# Interface mutations in a minibinder against an MmcQ/YjbR family protein

The starting design is a helical minibinder of 91 residues that lays its third helix across the strands and loops of its target, an MmcQ/YjbR family DNA-binding protein.

Target sequence: MTLFDRKTFDRVLGEWPGVRFVDQWDSHVAKVGDKVFAVLGEREDWRLVVKCSEESFEILTSLEGIAQAPYFAKRKWISIGDHSPLEQEELEHYVRRSYELVAAGLTKKLRGELGIVIDNAPRL

Starting design: SYLEELLEEFEEVYRESQGESNDKFVPAMIEAFAEFLRRHGLYESEEDLEDMIDQFPVGLSIAFDYVERKGLSMSELFEMVKEVAREMGLN

Co-folded model of the target and the binder:
Amino acid sequence: MTLFDRKTFDRVLGEWPGVRFVDQWDSHVAKVGDKVFAVLGEREDWRLVVKCSEESFEILTSLEGIAQAPYFAKRKWISIGDHSPLEQEELEHYVRRSYELVAAGLTKKLRGELGIVIDNAPRL
Amino acid sequence: SYLEELLEEFEEVYRESQGESNDKFVPAMIEAFAEFLRRHGLYESEEDLEDMIDQFPVGLSIAFDYVERKGLSMSELFEMVKEVAREMGLN
């Protein structure tokens, strides 16, 4: 049972402040406020699309089954496929990091309204 | 409208990219989107502009994946891209 399972995905991410889900053209999208931070797909080569730090990007894209997300010119988003070596705990870590990176881009007012606290989390 | 104007620019990018792969066409669309936002001042701050440029490719990826899987036309793709832009606050 991994984050590639929609029920698990919704259960884990849904506990985080400000998270909501939208289906868009057969993709399942997780948003914090009005911003996307994770996409759950059905394709073997991209089951999960998340934002990551530059440092994590270099490390993760060196692994089998993980690549720069399609159509991204800059190294900000990765696609994780069925055959990646990441375990459930690691998947949860990187999805949580994506949430934090995207939530940091929201206004302070909106973060307050949504109950989001980032100040005690790693910024990178 | 801004959405109609943006779509006209995307169609122009598409015409200029004829014979090229999506690997070149899609980055050109993203650059056109960024330049459009800057030209029209369609952002509240530099941080907002960066976030919009960061978010647009996510919606584009979903749209292109769907169009490819369903065998849809470029006209249908541009309607989906218009919706992506509308959801980001353009009208």

In the middle of helix 3, Val58 rests against target Val36, Phe72 and Trp77, and Ile62 against target Trp25, Ser27 and Val39. Salt bridges flank this center, joining binder Asp54 to target Lys51, Asp65 and Glu68 to target Arg43, and Arg69 and Lys70 to target Asp26. Helix 2 meets target Tyr71, while helix 4 covers target Trp25.

All structures and binding outcomes described here are computed predictions, not measurements. Each round mutates the parent sequence, meaning the best binder design so far.

## Round 1: A63I + E87L

A63I + E87L is predicted to bind about as well as the starting design, which remains the parent sequence. Ile63 lies against target Trp25 as alanine does, while Leu87 gives up a hydrogen bond to target Gln24. That bond appears dispensable, unless the larger Ile63 compensates.

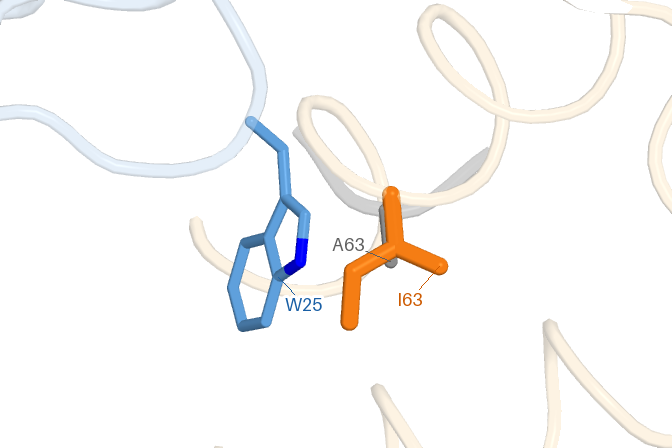
A63I beside target Trp25, with the old side chain in gray, the new one in orange and the target in blue. These views use one predicted model apiece and draw its polar contacts as dashes; the discussion ignores those that don't recur across predictions.

## Round 2: D54K + Y66K

With D54K + Y66K, the design is predicted to bind far worse. In the parent sequence, Asp54 bonds to target Lys51 and Trp77, and Tyr66 covers target Trp25 and Asp26. The variant cannot be placed reliably, so charge repulsion and lost aromatic packing are only possible explanations.

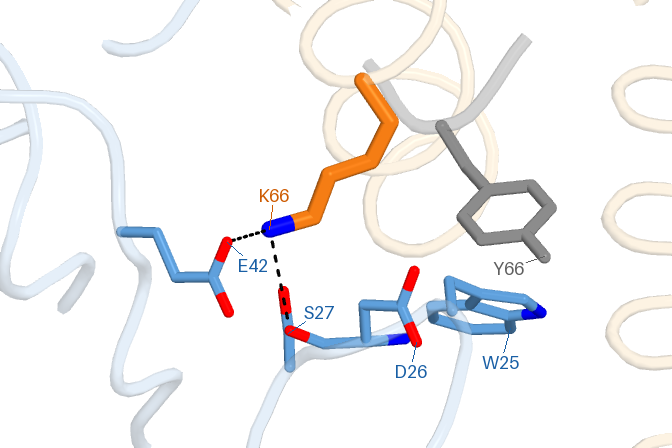
Y66K with target Trp25, Asp26, Ser27 and Glu42.

## Round 3: N22L + D23E + D54S

The combination N22L + D23E + D54S is predicted to bind worse. Ser54 loses the bonds to target Lys51 and Trp77, Leu22 only grazes target Tyr71, and position 23 has no lasting contact before or after. Either loss could outweigh a new salt bridge from Glu87 to target Lys31.

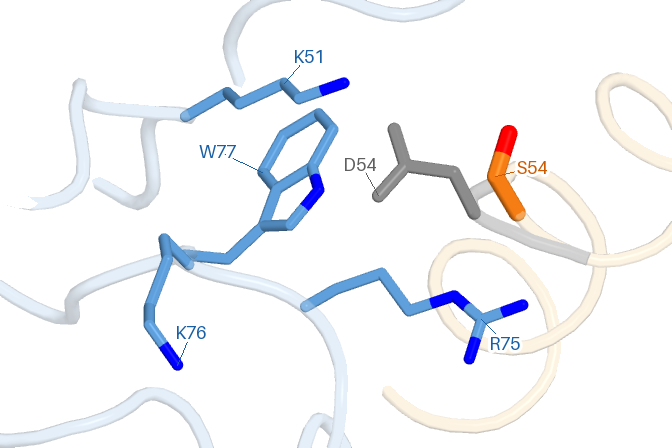
D54S with target Lys51, Arg75, Lys76 and Trp77.

## Round 4: D54N + A63H

D54N + A63H is predicted to bind much worse. Neutral Asn54 still touches target Trp77 but forms neither of the aspartate's bonds. His63 stays against target Trp25, while binder Glu83 and Val84 lose that ring, suggesting that histidine displaces helix 4. The two effects cannot be separated.

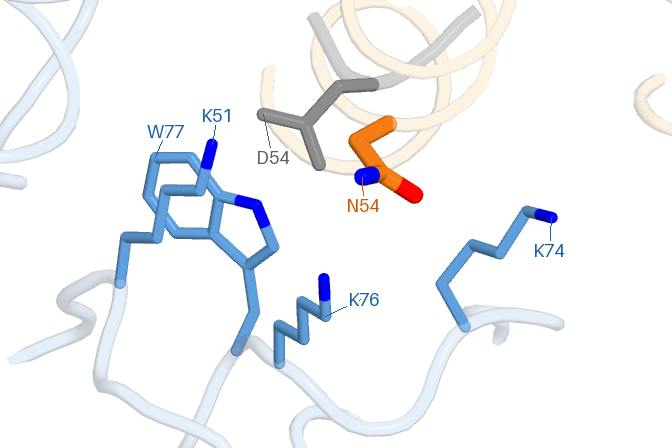
D54N among target Lys51, Lys74, Lys76 and Trp77.

## Round 5: I62H + A63I + D65Y

Carrying I62H + A63I + D65Y, the design is predicted to bind far worse. His62 leaves target Trp25 and hydrogen-bonds to target Ser27, while Tyr65 replaces the salt bridge to target Arg43 with packing. Binder Phe64 also loses target Tyr71. Since Ile63 keeps its contact and is tolerated in round 1, the other two mutations are likelier causes.

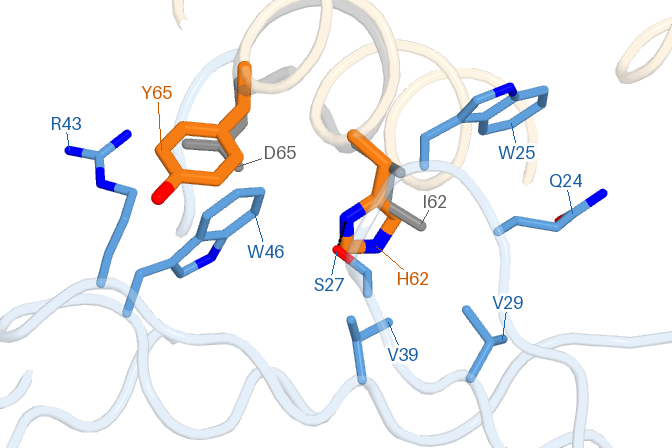
I62H and D65Y with target Trp25, Ser27, Val39, Arg43 and Trp46.

## Round 6: S61M + E87Q

S61M + E87Q is predicted to bind better and becomes the parent sequence. Where Ser61 hydrogen-bonds to the backbone of target Pro70, the longer, flexible methionine nestles against target Trp46, Val49 and Pro70. Gln87 preserves the hydrogen bond to target Gln24. Added hydrophobic packing plausibly explains the gain, although neither mutation is tested alone.

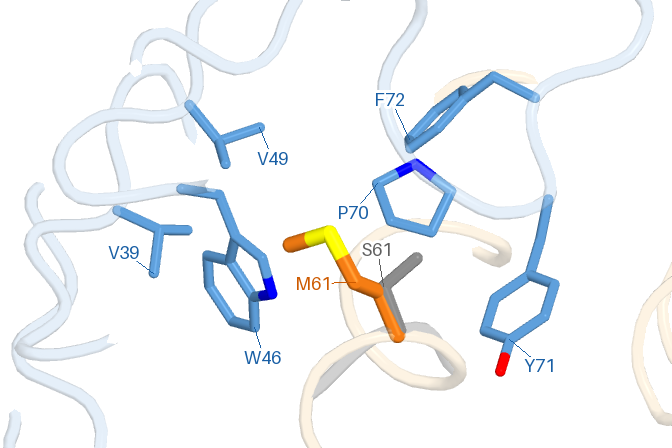
S61M with target Val39, Trp46, Val49 and Pro70.

## Round 7: D54F + R69Y + M80I

Adding D54F + R69Y + M80I gives a design predicted to bind far worse than the new parent sequence. The mutations remove the charges that pair with target Lys51 and Asp26 and reshape a contact with target Trp25. No dependable placement emerges, so the new contacts are unknown.

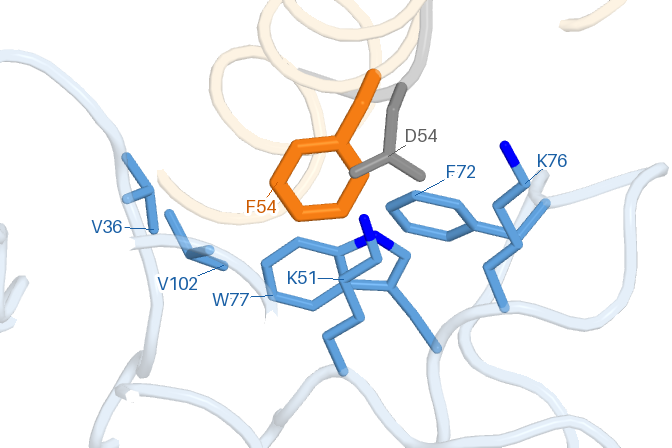
D54F, overlaid on the pose of the parent sequence, near target Lys51, Phe72, Lys76 and Trp77.

## Round 8: Q55S + D65F + M80V

The Q55S + D65F + M80V variant is predicted to bind much worse. Ser55 loses the hydrogen bond to the backbone of target Val36, Phe65 touches target Arg43 without pairing with its charge, and Val80 loses target Trp25. Both salt bridges to target Asp26 disappear, and binder Arg38 approaches the like-charged target Lys74. A new bridge from Asp48 to target Lys35 apparently cannot compensate.

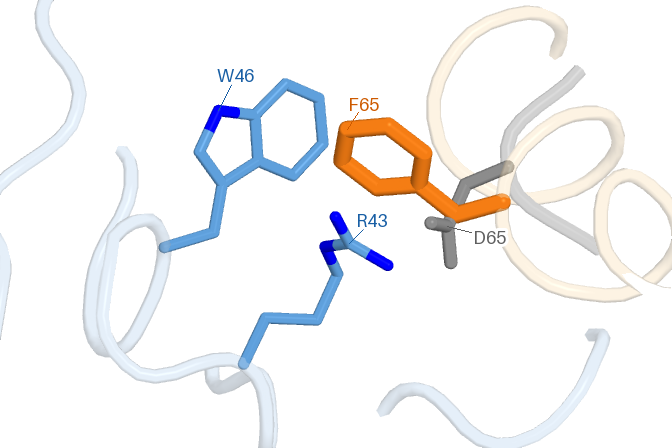
D65F beside target Arg43 and Trp46.

## Round 9: P57T + F64H + V84A

With P57T + F64H + V84A, the design is predicted to bind better, and all three mutations enter the parent sequence. Thr57 keeps target Phe72 and adds target Tyr71, to which His64 now hydrogen-bonds while retaining ring packing. Binder Asp23 and Pro27 also engage this tyrosine as Asn22 leaves it. Fuller enclosure of the tyrosine may outweigh two losses: Ala84 scarcely reaches target Trp25, and Asp54 parts from target Lys51, pairing instead with target Lys76.

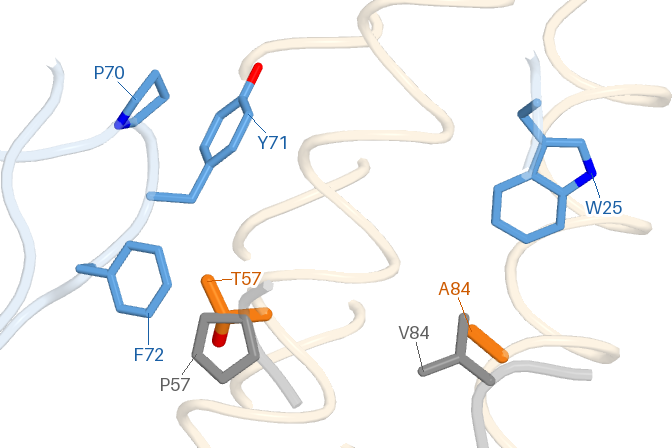
P57T and V84A with target Trp25, Pro70, Tyr71 and Phe72.

## Round 10: D23L + D51E

D23L + D51E leaves predicted binding essentially unchanged and is not kept. Leu23 loses the hydrogen bond to target Tyr71, and Glu51 moves its salt bridge from target Lys35 to target Lys51. The neighboring lysines seem to offer an acid alternative partners.

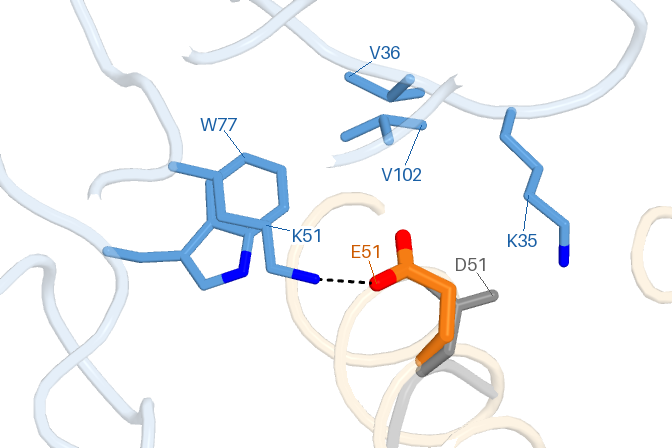
D51E with target Lys35, Val36, Lys51 and Trp77.

## Round 11: V58K + I62M

The pair V58K + I62M is predicted to bind far worse. Lys58 occupies valine's site among target Val36, Phe72 and Trp77, where burying a charge is probably costly. Met62 exchanges target Trp25 for target Val29, and Asp23 loses its bond to target Tyr71, so the lysine may not be solely responsible.

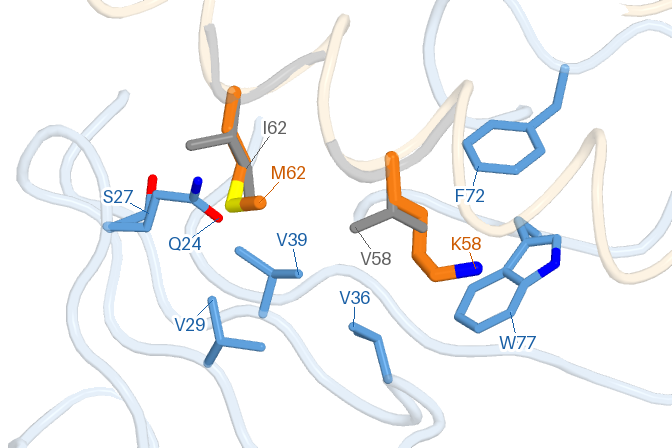
V58K and I62M with target Val29, Val36, Val39, Phe72 and Trp77.

## Round 12: E44S + V58I

E44S + V58I is predicted to bind much like the parent sequence, which stands. Loop position 44 has no stable target contact in either form. Ile58 keeps valine's partners, suggesting that the site accepts a slightly larger nonpolar group.

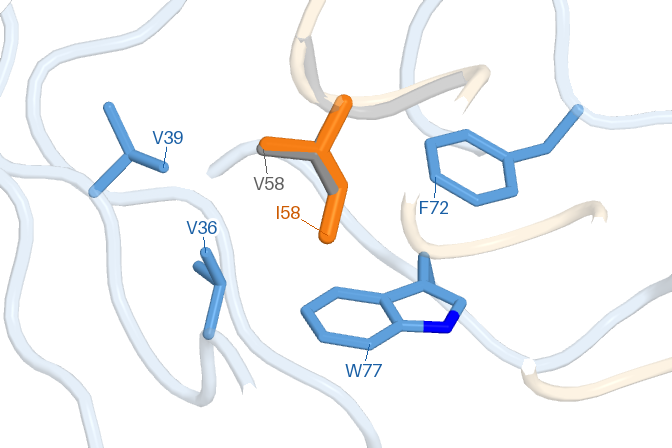
V58I among target Val36, Val39, Phe72 and Trp77.

## Round 13: D54S + D65S

After D54S + D65S, predicted binding is about the same, and neither mutation is retained. The salt bridges to target Lys76 and Arg43 vanish, but Ser54 still lies against target Phe72 and Trp77, and Ser65 against target Trp46. Neither charge therefore seems essential in this background. In round 3, Ser54 lacks this packing and accompanies other mutations, which may explain the difference.

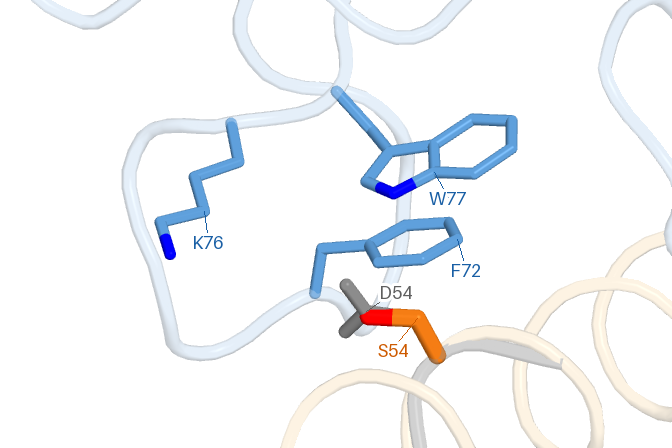
D54S with target Phe72, Lys76 and Trp77.

## Round 14: E50Y + G59P + R69M

E50Y + G59P + R69M is predicted to bind comparably, leaving the parent sequence in place. Tyr50 and Met69 forfeit salt bridges to target Lys76 and Asp26, Pro59 only brushes the target, and Gln87 loses its hydrogen bond. New contacts from Tyr50, Ile53 and Asp54 to target Arg75 may balance these losses.

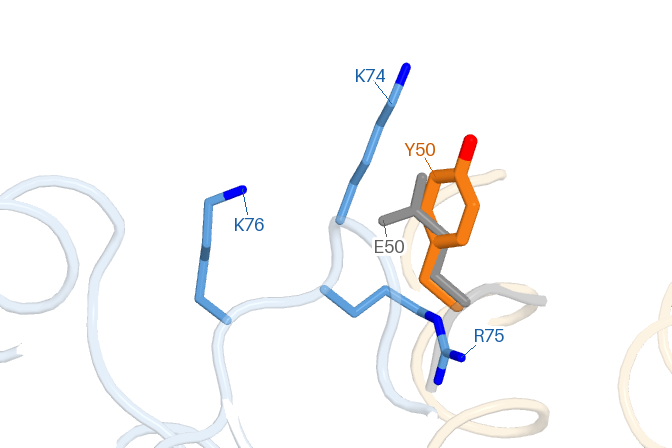
E50Y beside target Lys74, Arg75 and Lys76.

## Round 15: D23T + D51E + Y66H

D23T + D51E + Y66H makes little difference to predicted binding and is set aside. Thr23 loses the bond to target Tyr71, and Glu51 again pairs with target Lys51. His66 preserves tyrosine's packing and hydrogen-bonds to target Asp26, perhaps offsetting the lost salt bridge from binder Lys70.

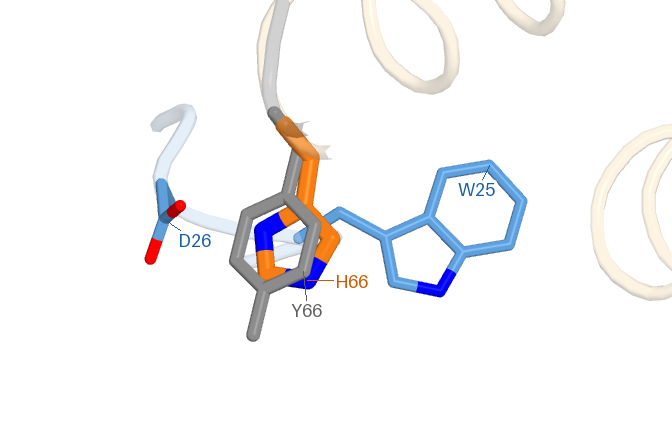
Y66H with target Trp25 and Asp26.

## Round 16: V58M + K70Y

With V58M + K70Y, the design is predicted to bind about equally well, and the parent sequence is retained. Met58 extends valine's contacts to target Val39 and Val49, while Tyr70 replaces the salt bridge to target Asp26 with a hydrogen bond and packing. The wider contact brings no evident net gain.

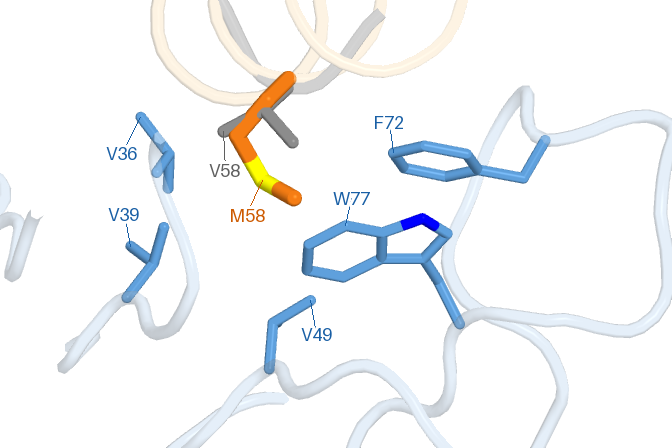
V58M among target Val36, Val39, Val49, Phe72 and Trp77.

## The final design and the target's preferences

The best design is that of round 9, carrying P57T + S61M + F64H + V84A + E87Q. It is predicted to bind far better than the starting design, with a confidently modelled interface.

Final sequence: SYLEELLEEFEEVYRESQGESNDKFVPAMIEAFAEFLRRHGLYESEEDLEDMIDQFTVGLMIAHDYVERKGLSMSELFEMVKEAARQMGLN

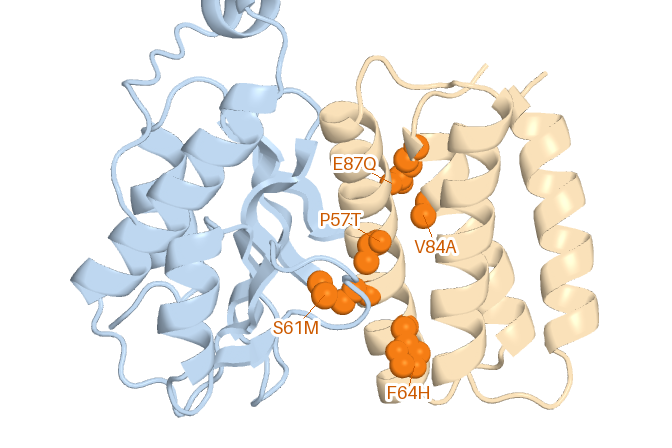
The final complex, with the target in pale blue, the binder in pale orange and side chains that differ from the start as orange spheres.

The predictions favor a nonpolar center on binder helix 3: valine, isoleucine or methionine at 58, methionine at 61 reaching target Trp46 and Val49, and isoleucine at 62. They also favor surrounding target Tyr71 with packing and hydrogen bonds, as Thr57, His64 and helix 2 do together. Gln55 against the target backbone, and Met80 and a ring at 66 against target Trp25, appear worth preserving. Because mutations are always combined, these assignments remain inferences.

The flanking salt bridges are more negotiable, and binder positions 54 and 65 accept either aspartate or small, polar serine in the final background. The predictions disfavor designs with an aromatic residue at either position, lysine or asparagine at 54, histidine at 62 or 63, or a charge in the hydrophobic site at 58.